# Tuning a nanobody against antirestriction protein ArdR

Target sequence, ArdR: MGYLLSTVRAVARTYRRTNPERQGGIVLVWQGQAYGWKDCLRNANHEQPGAYAIDEDGHVFVAEGGNAYDGAKCWVAVTDPGTST

Starting nanobody, numbered sequentially rather than by an antibody scheme: QVQLQESGGGLVQPGGSLRLSCAASGFDFDDYYMSWVRQAPGEGREWVSTIEDYGGDTYYADSVKGRFTIARDNVKNTLYLLMDSLKSDDTAVYYCARVVPPTLQYAYWGQGTQVTVSS

Folding the sequences together gives this model.
């Protein structure tokens, strides 16, 4: 879980560095690779279940529920394990 | 219910042009990416082009780059394929399909429109 979060955050940071006009909003990541950017987080049905969205502050969301044809049902925030210590 | 209806196909000579349309209903059109896919007689289905939900980025198969243009009108809930410099190899039934990124998973298709390119 921590490995995955650091990976998607790094992918998103790299995407923003190479696309400087795409600040703010969210970077979309699938299986470790950026595939898009949106100016805001929209309804989850725009993405397949398992897609990640990473905002400019590094908050991570995963699209859950639904299916690949209709899109996901909701965004679920993903937090670092062990951060409560 | 998802409904997609293609139109605008026909018979055209090599080098000619056509504009295909796909009328969409039964879903929020601007929530989804849209694709054109074609099937020549006796062949499998071949991806042609995809457009993002707000008309930003467009993607094309190598076989049609520079000749075809995908477009959408989210007010009229209509997808378009502008085809120029048509060749005999473009002869196929053309389907529009609803897509959710990032993988191309097609469950919702129109009935298709026939494009025939012959001299």
């Amino acid at each position: 879980m921590g490995y995955l979060l650091s990976t998607v955050r790094a992918v998103a940071r790299t995407y923003r560095r190479t696309n400087p006009e795409r600040q703010g909003g969210i970077v979309l990541v699938w299986q470790g690779q950026a595939y898009g950017w949106k100016d805001c987080l929209r309804n989850a049905n725009h993405e397949q279940p398992g897609a990640y969205a990473i905002d400019e502050d590094g908050h991570v969301f995963v699209a859950e529920g639904g299916n690949a044809y209709d899109g996901a049902k909701c965004w679920v925030a993903v937090t670092d394990p062990g951060t409560s210590t | 219910q998802v409904q997609l209806q293609e139109s605008g196909g026909g018979l055209v000579q090599p080098g000619g042009s056509l504009r295909l349309s796909c009328a969409a209903s039964g879903f929020d059109f601007d929530d989804y990416y849209m694709s054109w896919v074609r099937q020549a007689p006796g062949e499998g289905r071949e991806w042609v082009s995809t457009i993002e939900d707000y008309g930003g980025d467009t993607y094309y198969a190598d076989s049609v780059k520079g000749r075809f243009t995908i477009a959408r009108d989210n007010v009229k809930n209509t997808l378009y394929l502008l085809m120029d410099s048509l060749k005999s190899d473009d002869t196929a039934v053309y389907y529009c399909a609803r897509v959710v990124p990032p993988t191309l998973q097609y469950a919702y298709w129109g009935q298709g429109t026939q494009v025939t390119v012959s001299s």

Every structure and every change in binding described here is a computed prediction, not a measurement.

## Design 1: P102A

Would P102A strengthen the nanobody's grip on the target?

Prediction: No, it greatly weakens the grip. In the starting nanobody, our first working design, P102 in CDR3 nestles against target W30, Y35 and Q48. With alanine there, the binder cannot be placed reliably. The proline ring probably both fills the space beside two aromatic side chains and holds the loop in shape, jobs for which alanine is poorly suited. P102 stays.

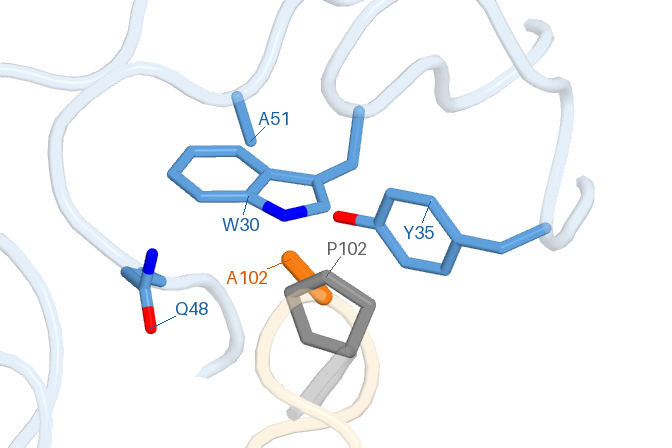
P102A, with the old side chain in gray, the new one in orange, and target W30, Y35, Q48 and A51 in blue. Throughout, dashed lines are the polar contacts of just the one model drawn; the discussion ignores those that don't recur across predictions.

## Design 2: Y32N

Does the Y32N variant retain less affinity for the target than the working design?

Prediction: Yes, far less. Y32 in CDR1 lies against target D70 and hydrogen bonds to its backbone. The asparagine variant yields no dependable model of the complex. Asparagine can form hydrogen bonds too, but it likely lacks the reach and broad surface of the tyrosine ring. Y32 is kept.

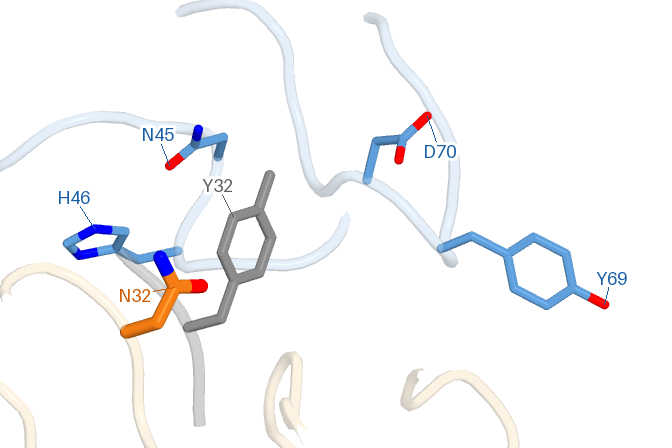
Y32N beside target N45, H46, Y69 and D70.

## Design 3: Q105F

Should we expect Q105F to leave binding intact, or change it?

Prediction: Change it, for the worse. Q105 in CDR3 rests against target A68 and Y69, and phenylalanine touches the same pair, so the contacts do not explain the loss. Putting an aromatic ring next to a target tyrosine is no guarantee of a gain. The working design keeps Q105.

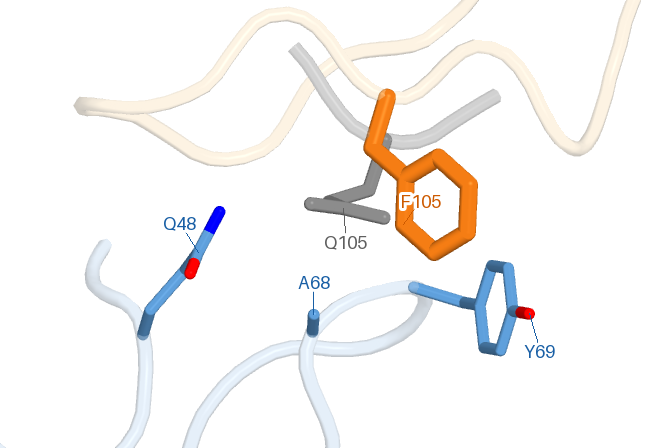
Q105F with target Q48, A68 and Y69.

## Design 4: R98Y

Does R98Y disrupt the binder's association with the target?

Prediction: Yes, severely. R98 in CDR3 forms a salt bridge with target D70 and a hydrogen bond to the backbone of target Y69. With tyrosine, no trustworthy bound arrangement emerges. A neutral ring cannot replace the charge pairing with aspartate, which is a likely reason for the loss. R98 remains.

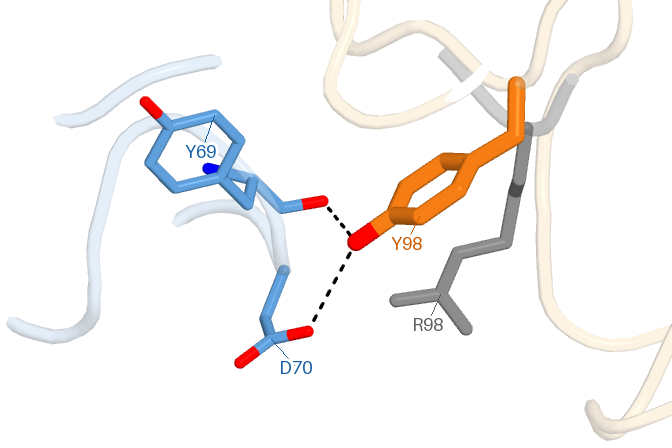
R98Y next to target Y69 and D70.

## Design 5: D31S

Following D31S, how does the binder compare with the working design?

Prediction: It binds comparably. D31 in CDR1 hydrogen bonds to target N45 and, through its backbone, to target H46. Serine gives up the first bond, keeps the second and leans against H46. The carboxylate therefore seems dispensable, but with no clear gain the substitution is not carried forward.

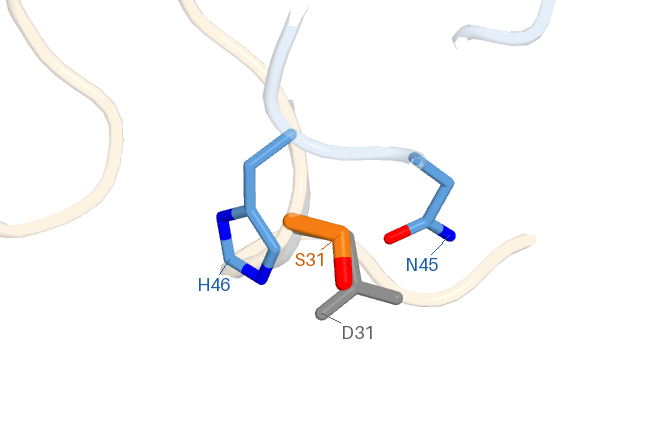
D31S alongside target N45 and H46.

## Design 6: Y108D

Would Y108D tighten the binder's hold on the target?

Prediction: No, the hold becomes much weaker. Y108 in CDR3 sits against target Y69 and hydrogen bonds to target D70. The variant's position on the target is too uncertain to read contacts from. Aspartate removes the ring and would bring a negative charge near D70, and either change could be responsible. Y108 stays.

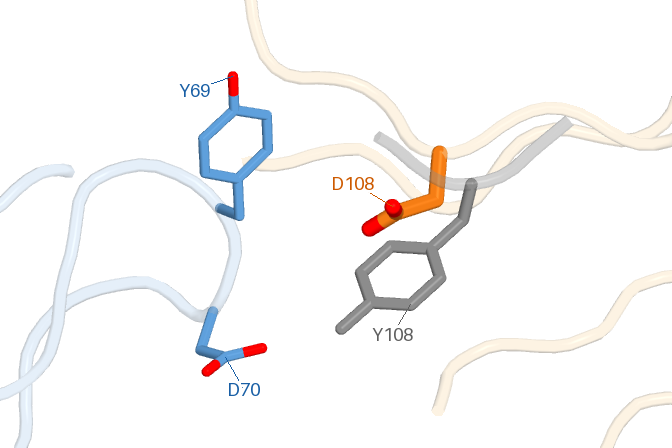
Y108D near target Y69 and D70.

## Design 7: Y106S

Does the Y106S variant have less affinity than the working design?

Prediction: Yes, it has less. Y106 in CDR3 only grazes target Y69. Serine looks busier, hydrogen bonding to target Q48 and the A68 backbone while touching A68 and Y69. However, binder P101 and T103 lose their backbone hydrogen bonds to target Q48, and T103 leaves target W30. The local gains appear to cost the rest of the loop its fit, so Y106 is retained.

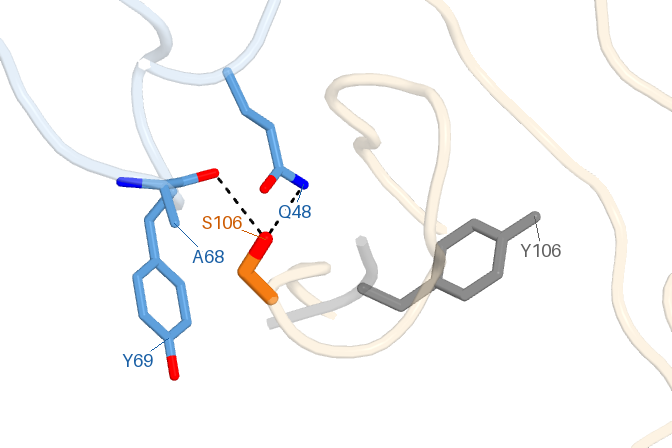
Y106S with target Q48, A68 and Y69, the old binder superimposed on the new pose.

## Design 8: T103P

Should we expect T103P to preserve binding, or alter it?

Prediction: Alter it, much for the worse. T103 in CDR3 touches target W30 and hydrogen bonds to target Q48 through both side chain and backbone. The proline variant has no reliably modelled binding mode. Proline lacks both a hydroxyl and a backbone NH, and it restricts the chain, so it plausibly spoils the loop's approach to Q48. The substitution is dropped.

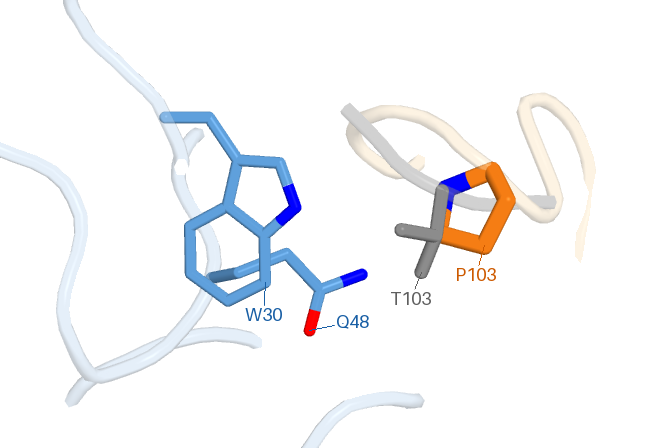
T103P beside target W30 and Q48.

## Design 9: Y32Q

Does Y32Q disrupt association with the target?

Prediction: Yes, association is badly disrupted. Binder Y32's contact with target D70 is again at stake, and again the complex cannot be modelled with confidence. Glutamine is longer than asparagine, yet neither amide stands in for tyrosine, which suggests that the ring matters more than polar character alone. Y32 stays.

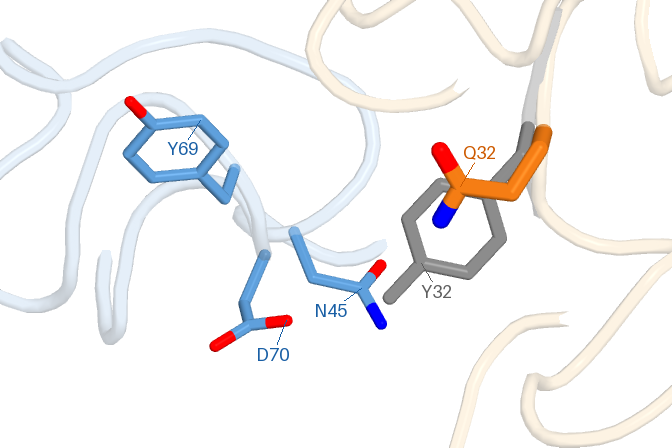
Y32Q among target N45, Y69 and D70.

## Design 10: T103D

After T103D, how does binding compare with that of the working design?

Prediction: It is worse. Aspartate merely brushes target Q48, giving up threonine's hydrogen bonds there and its contact with target W30. Binder P101 also loses its backbone bond to Q48, and binder Q105 leaves target Y69. In CDR1, Y33 gains contacts with target K38 and H46, while D31's backbone bond moves from target H46 to N45. These shifts apparently cannot make up for a loosened CDR3. T103 is kept.

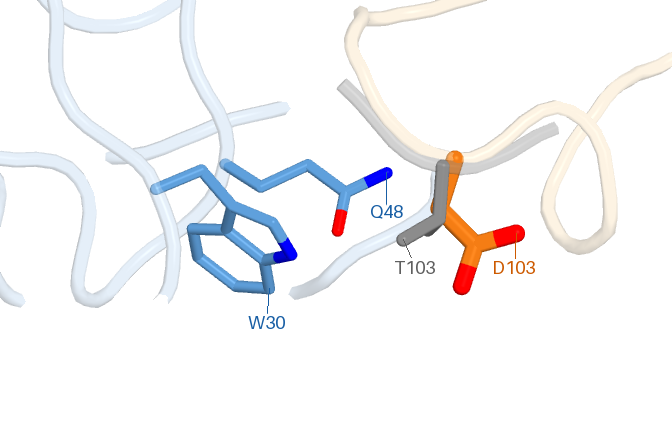
T103D with target W30 and Q48.

## Design 11: Y33N

Would Y33N strengthen the binder's grip?

Prediction: Yes, it strengthens binding. Y33 in CDR1 hardly reaches target K38, whereas asparagine settles against target H46 and hydrogen bonds to it. Binder E52 also gains salt bridges with target K38 and R42. The smaller polar side chain seems to suit the histidine while letting CDR2 approach these positive charges.

There are trades: binder D31's backbone bond switches from target H46 to N45, binder Y32 loses its hydrogen bond to target D70, and binder T103 parts from target W30. Y33N enters the working design.

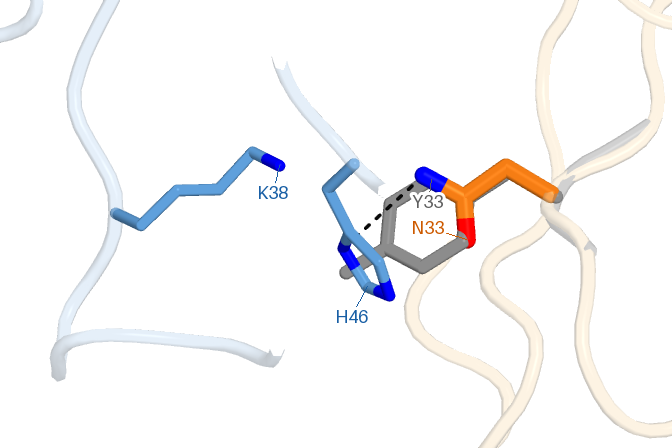
Y33N with target K38 and H46, the old binder superimposed on the new pose.

## Design 12: N33G

Does the N33G variant retain less affinity than the working design?

Prediction: Yes, it retains less. Glycine loses asparagine's interactions with target H46 and makes no lasting contact of its own. Binder E52 and D57 lose their salt bridges to target R42. Some starting contacts return, from binder D31, Y32 and Y54 to target H46, D70 and R42 respectively, but they do not compensate. Asparagine thus appears to contribute more than simply being smaller than tyrosine. N33 stays.

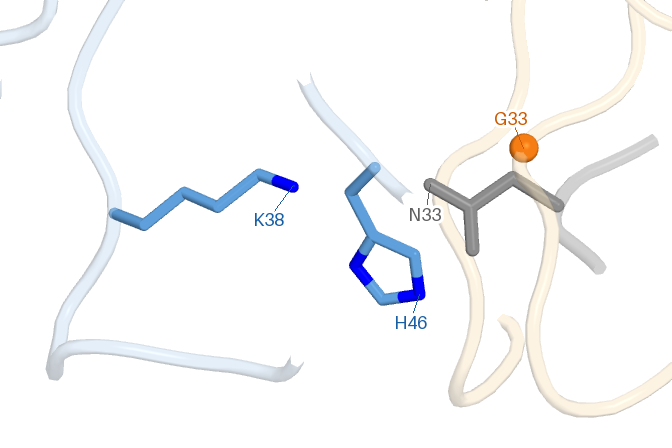
N33G near target K38 and H46.

## Design 13: R98G

Should we expect R98G to leave binding as it is, or change it?

Prediction: Change it, greatly for the worse. Glycine removes the side chain that bonds to target D70 and the Y69 backbone, and no convincing complex results. Since both a bulky neutral residue and a tiny one fare badly here, arginine's charge and hydrogen bonding are probably what count. R98 is retained.

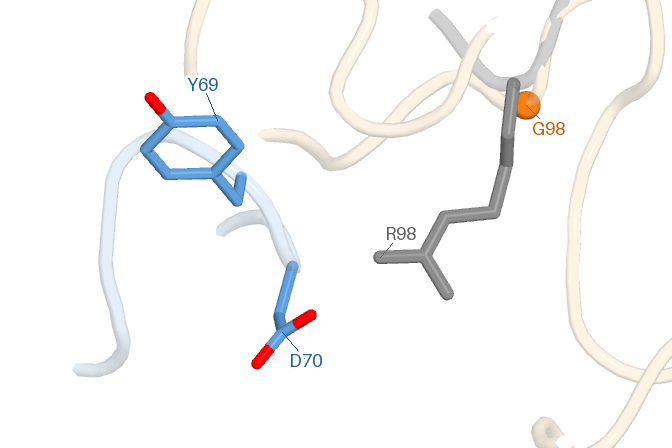
R98G with target Y69 and D70, the variant superimposed on the earlier design's pose.

## Design 14: D31Y

Does D31Y disrupt the binder's association with the target?

Prediction: No, association is promoted. In the working design, D31 engages target N45 only through a backbone hydrogen bond. Tyrosine keeps that bond and also lays its side chain against N45. A larger, uncharged residue may suit this spot better than a carboxylate with no partner. D31Y joins Y33N in the working design.

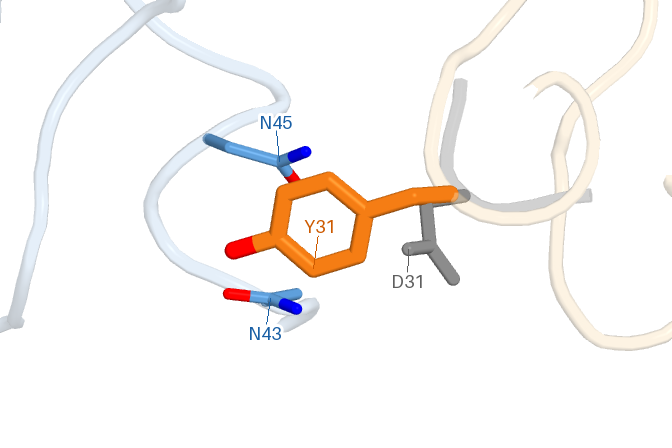
D31Y beside target N43 and N45.

## Design 15: D57Y

Following D57Y, how does the binder compare with the working design?

Prediction: It binds better. D57 in CDR2 forms a salt bridge with target R42 but also sits close to the like charge of target D39. Tyrosine rests against both residues, while binder Y59 loses contact with target K38. Relief of repulsion and the added ring surface probably outweigh the lost salt bridge. D57Y is carried forward.

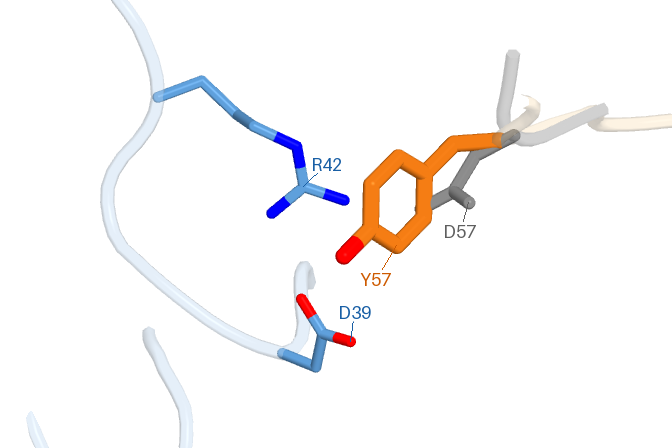
D57Y alongside target D39 and R42.

## Design 16: N33Y

Would N33Y, restoring the original residue, strengthen the grip now that the binder carries Y31 and Y57?

Prediction: No, it weakens the grip sharply. Tyrosine finds no steady partner, and asparagine's hydrogen bond and close contact with target H46 disappear. Binder E52 also loses its salt bridge to target K38 and its contacts with R42 and H46. This supports the idea that position 33 influences how well CDR2 seats. N33 remains.

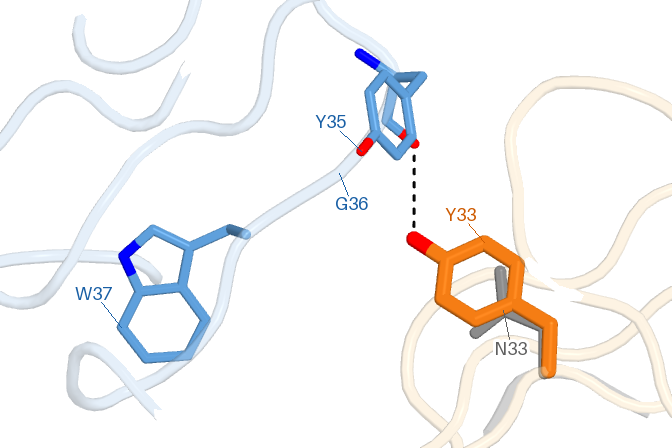
N33Y with target Y35, G36 and W37, the old binder superimposed on the new pose.

## Design 17: Y31I

Does the Y31I variant keep less affinity than the working design?

Prediction: No, it keeps about the same. Isoleucine preserves the backbone hydrogen bond to target N45 but not tyrosine's side-chain contact. That contact is therefore unlikely to be the whole explanation for design 14, and uncharged bulk may be enough. With no clear advantage to isoleucine, Y31 stays.

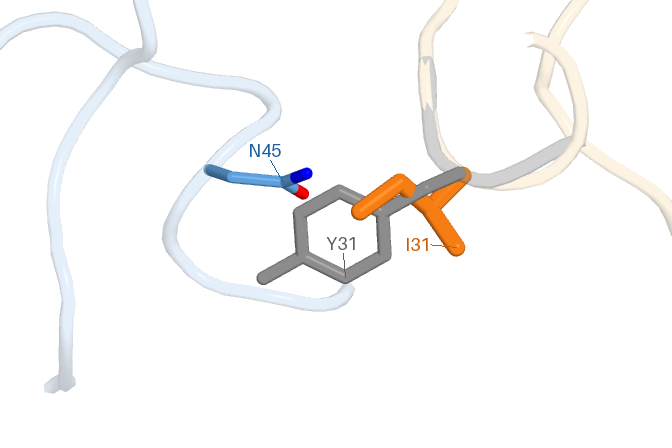
Y31I next to target N45.

## Design 18: P102L

Should we expect P102L to leave binding intact, or change it?

Prediction: Change it, far for the worse. Leucine still touches target W30 and Y35 but loses Q48. Binder V100 and P101 lose their backbone hydrogen bonds to Q48, and P101 leaves Y35. A new hydrogen bond from binder D53 to target N43 does not make up for this. With alanine and leucine both costly, the loop shape set by proline seems more important than hydrophobicity alone. P102 is kept.

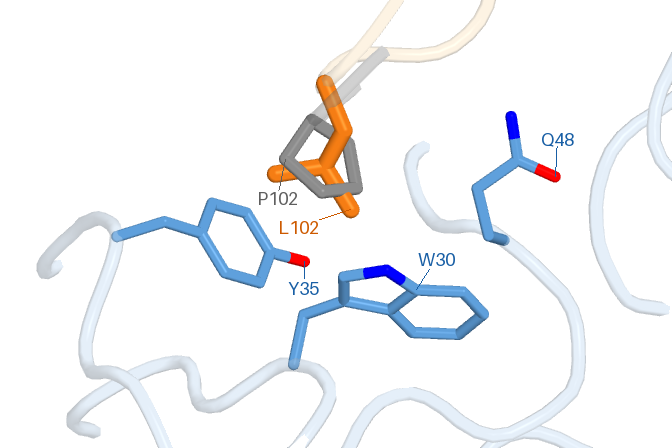
P102L among target W30, Y35 and Q48.

## The best design

The best is design 15, carrying D31Y+Y33N+D57Y. It is predicted to bind far better than the starting nanobody, and its interface is modelled with confidence.

Final sequence: QVQLQESGGGLVQPGGSLRLSCAASGFDFDYYNMSWVRQAPGEGREWVSTIEDYGGYTYYADSVKGRFTIARDNVKNTLYLLMDSLKSDDTAVYYCARVVPPTLQYAYWGQGTQVTVSS

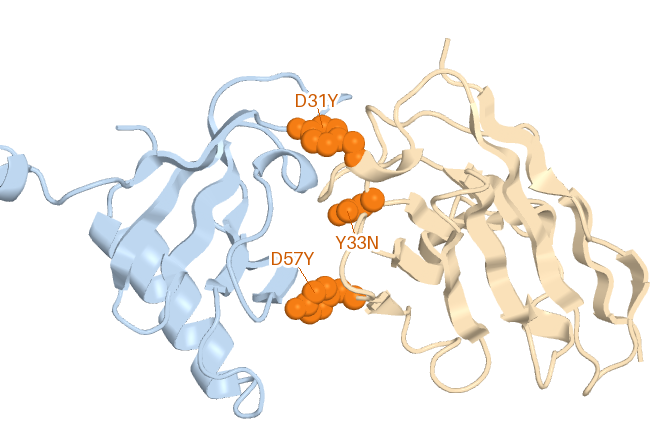
The final complex, with the target in pale blue, the binder in pale orange, and the side chains changed by D31Y+Y33N+D57Y as orange spheres.

## What ArdR wants from a binder

The predictions favor leaving CDR3 as it is. Binder V100, P101 and P102 cover the target patch around W30, Y35 and Q48, with backbone hydrogen bonds from the first two to Q48. Proline is preferred at 102, and threonine at 103 over proline or aspartate. Around target Y69 and D70, the favored binder residues are a positively charged arginine at 98 and tyrosine rings at 32, 106 and 108.

At target H46, the predictions favor a compact hydrogen-bonding asparagine at binder position 33, accompanied by binder E52 pairing with target K38 and R42. Binder position 57 faces the mixed charges of target D39 and R42 and does better with neutral tyrosine than with aspartate. Position 31 binds through its backbone and is more tolerant, with tyrosine and isoleucine faring similarly.

The models argue against aspartate near target D39 or D70, tyrosine or glycine at binder position 33, amides at 32, and phenylalanine at 105. They also disfavor substitutions that win new contacts while breaking CDR3's backbone hydrogen bonds to target Q48.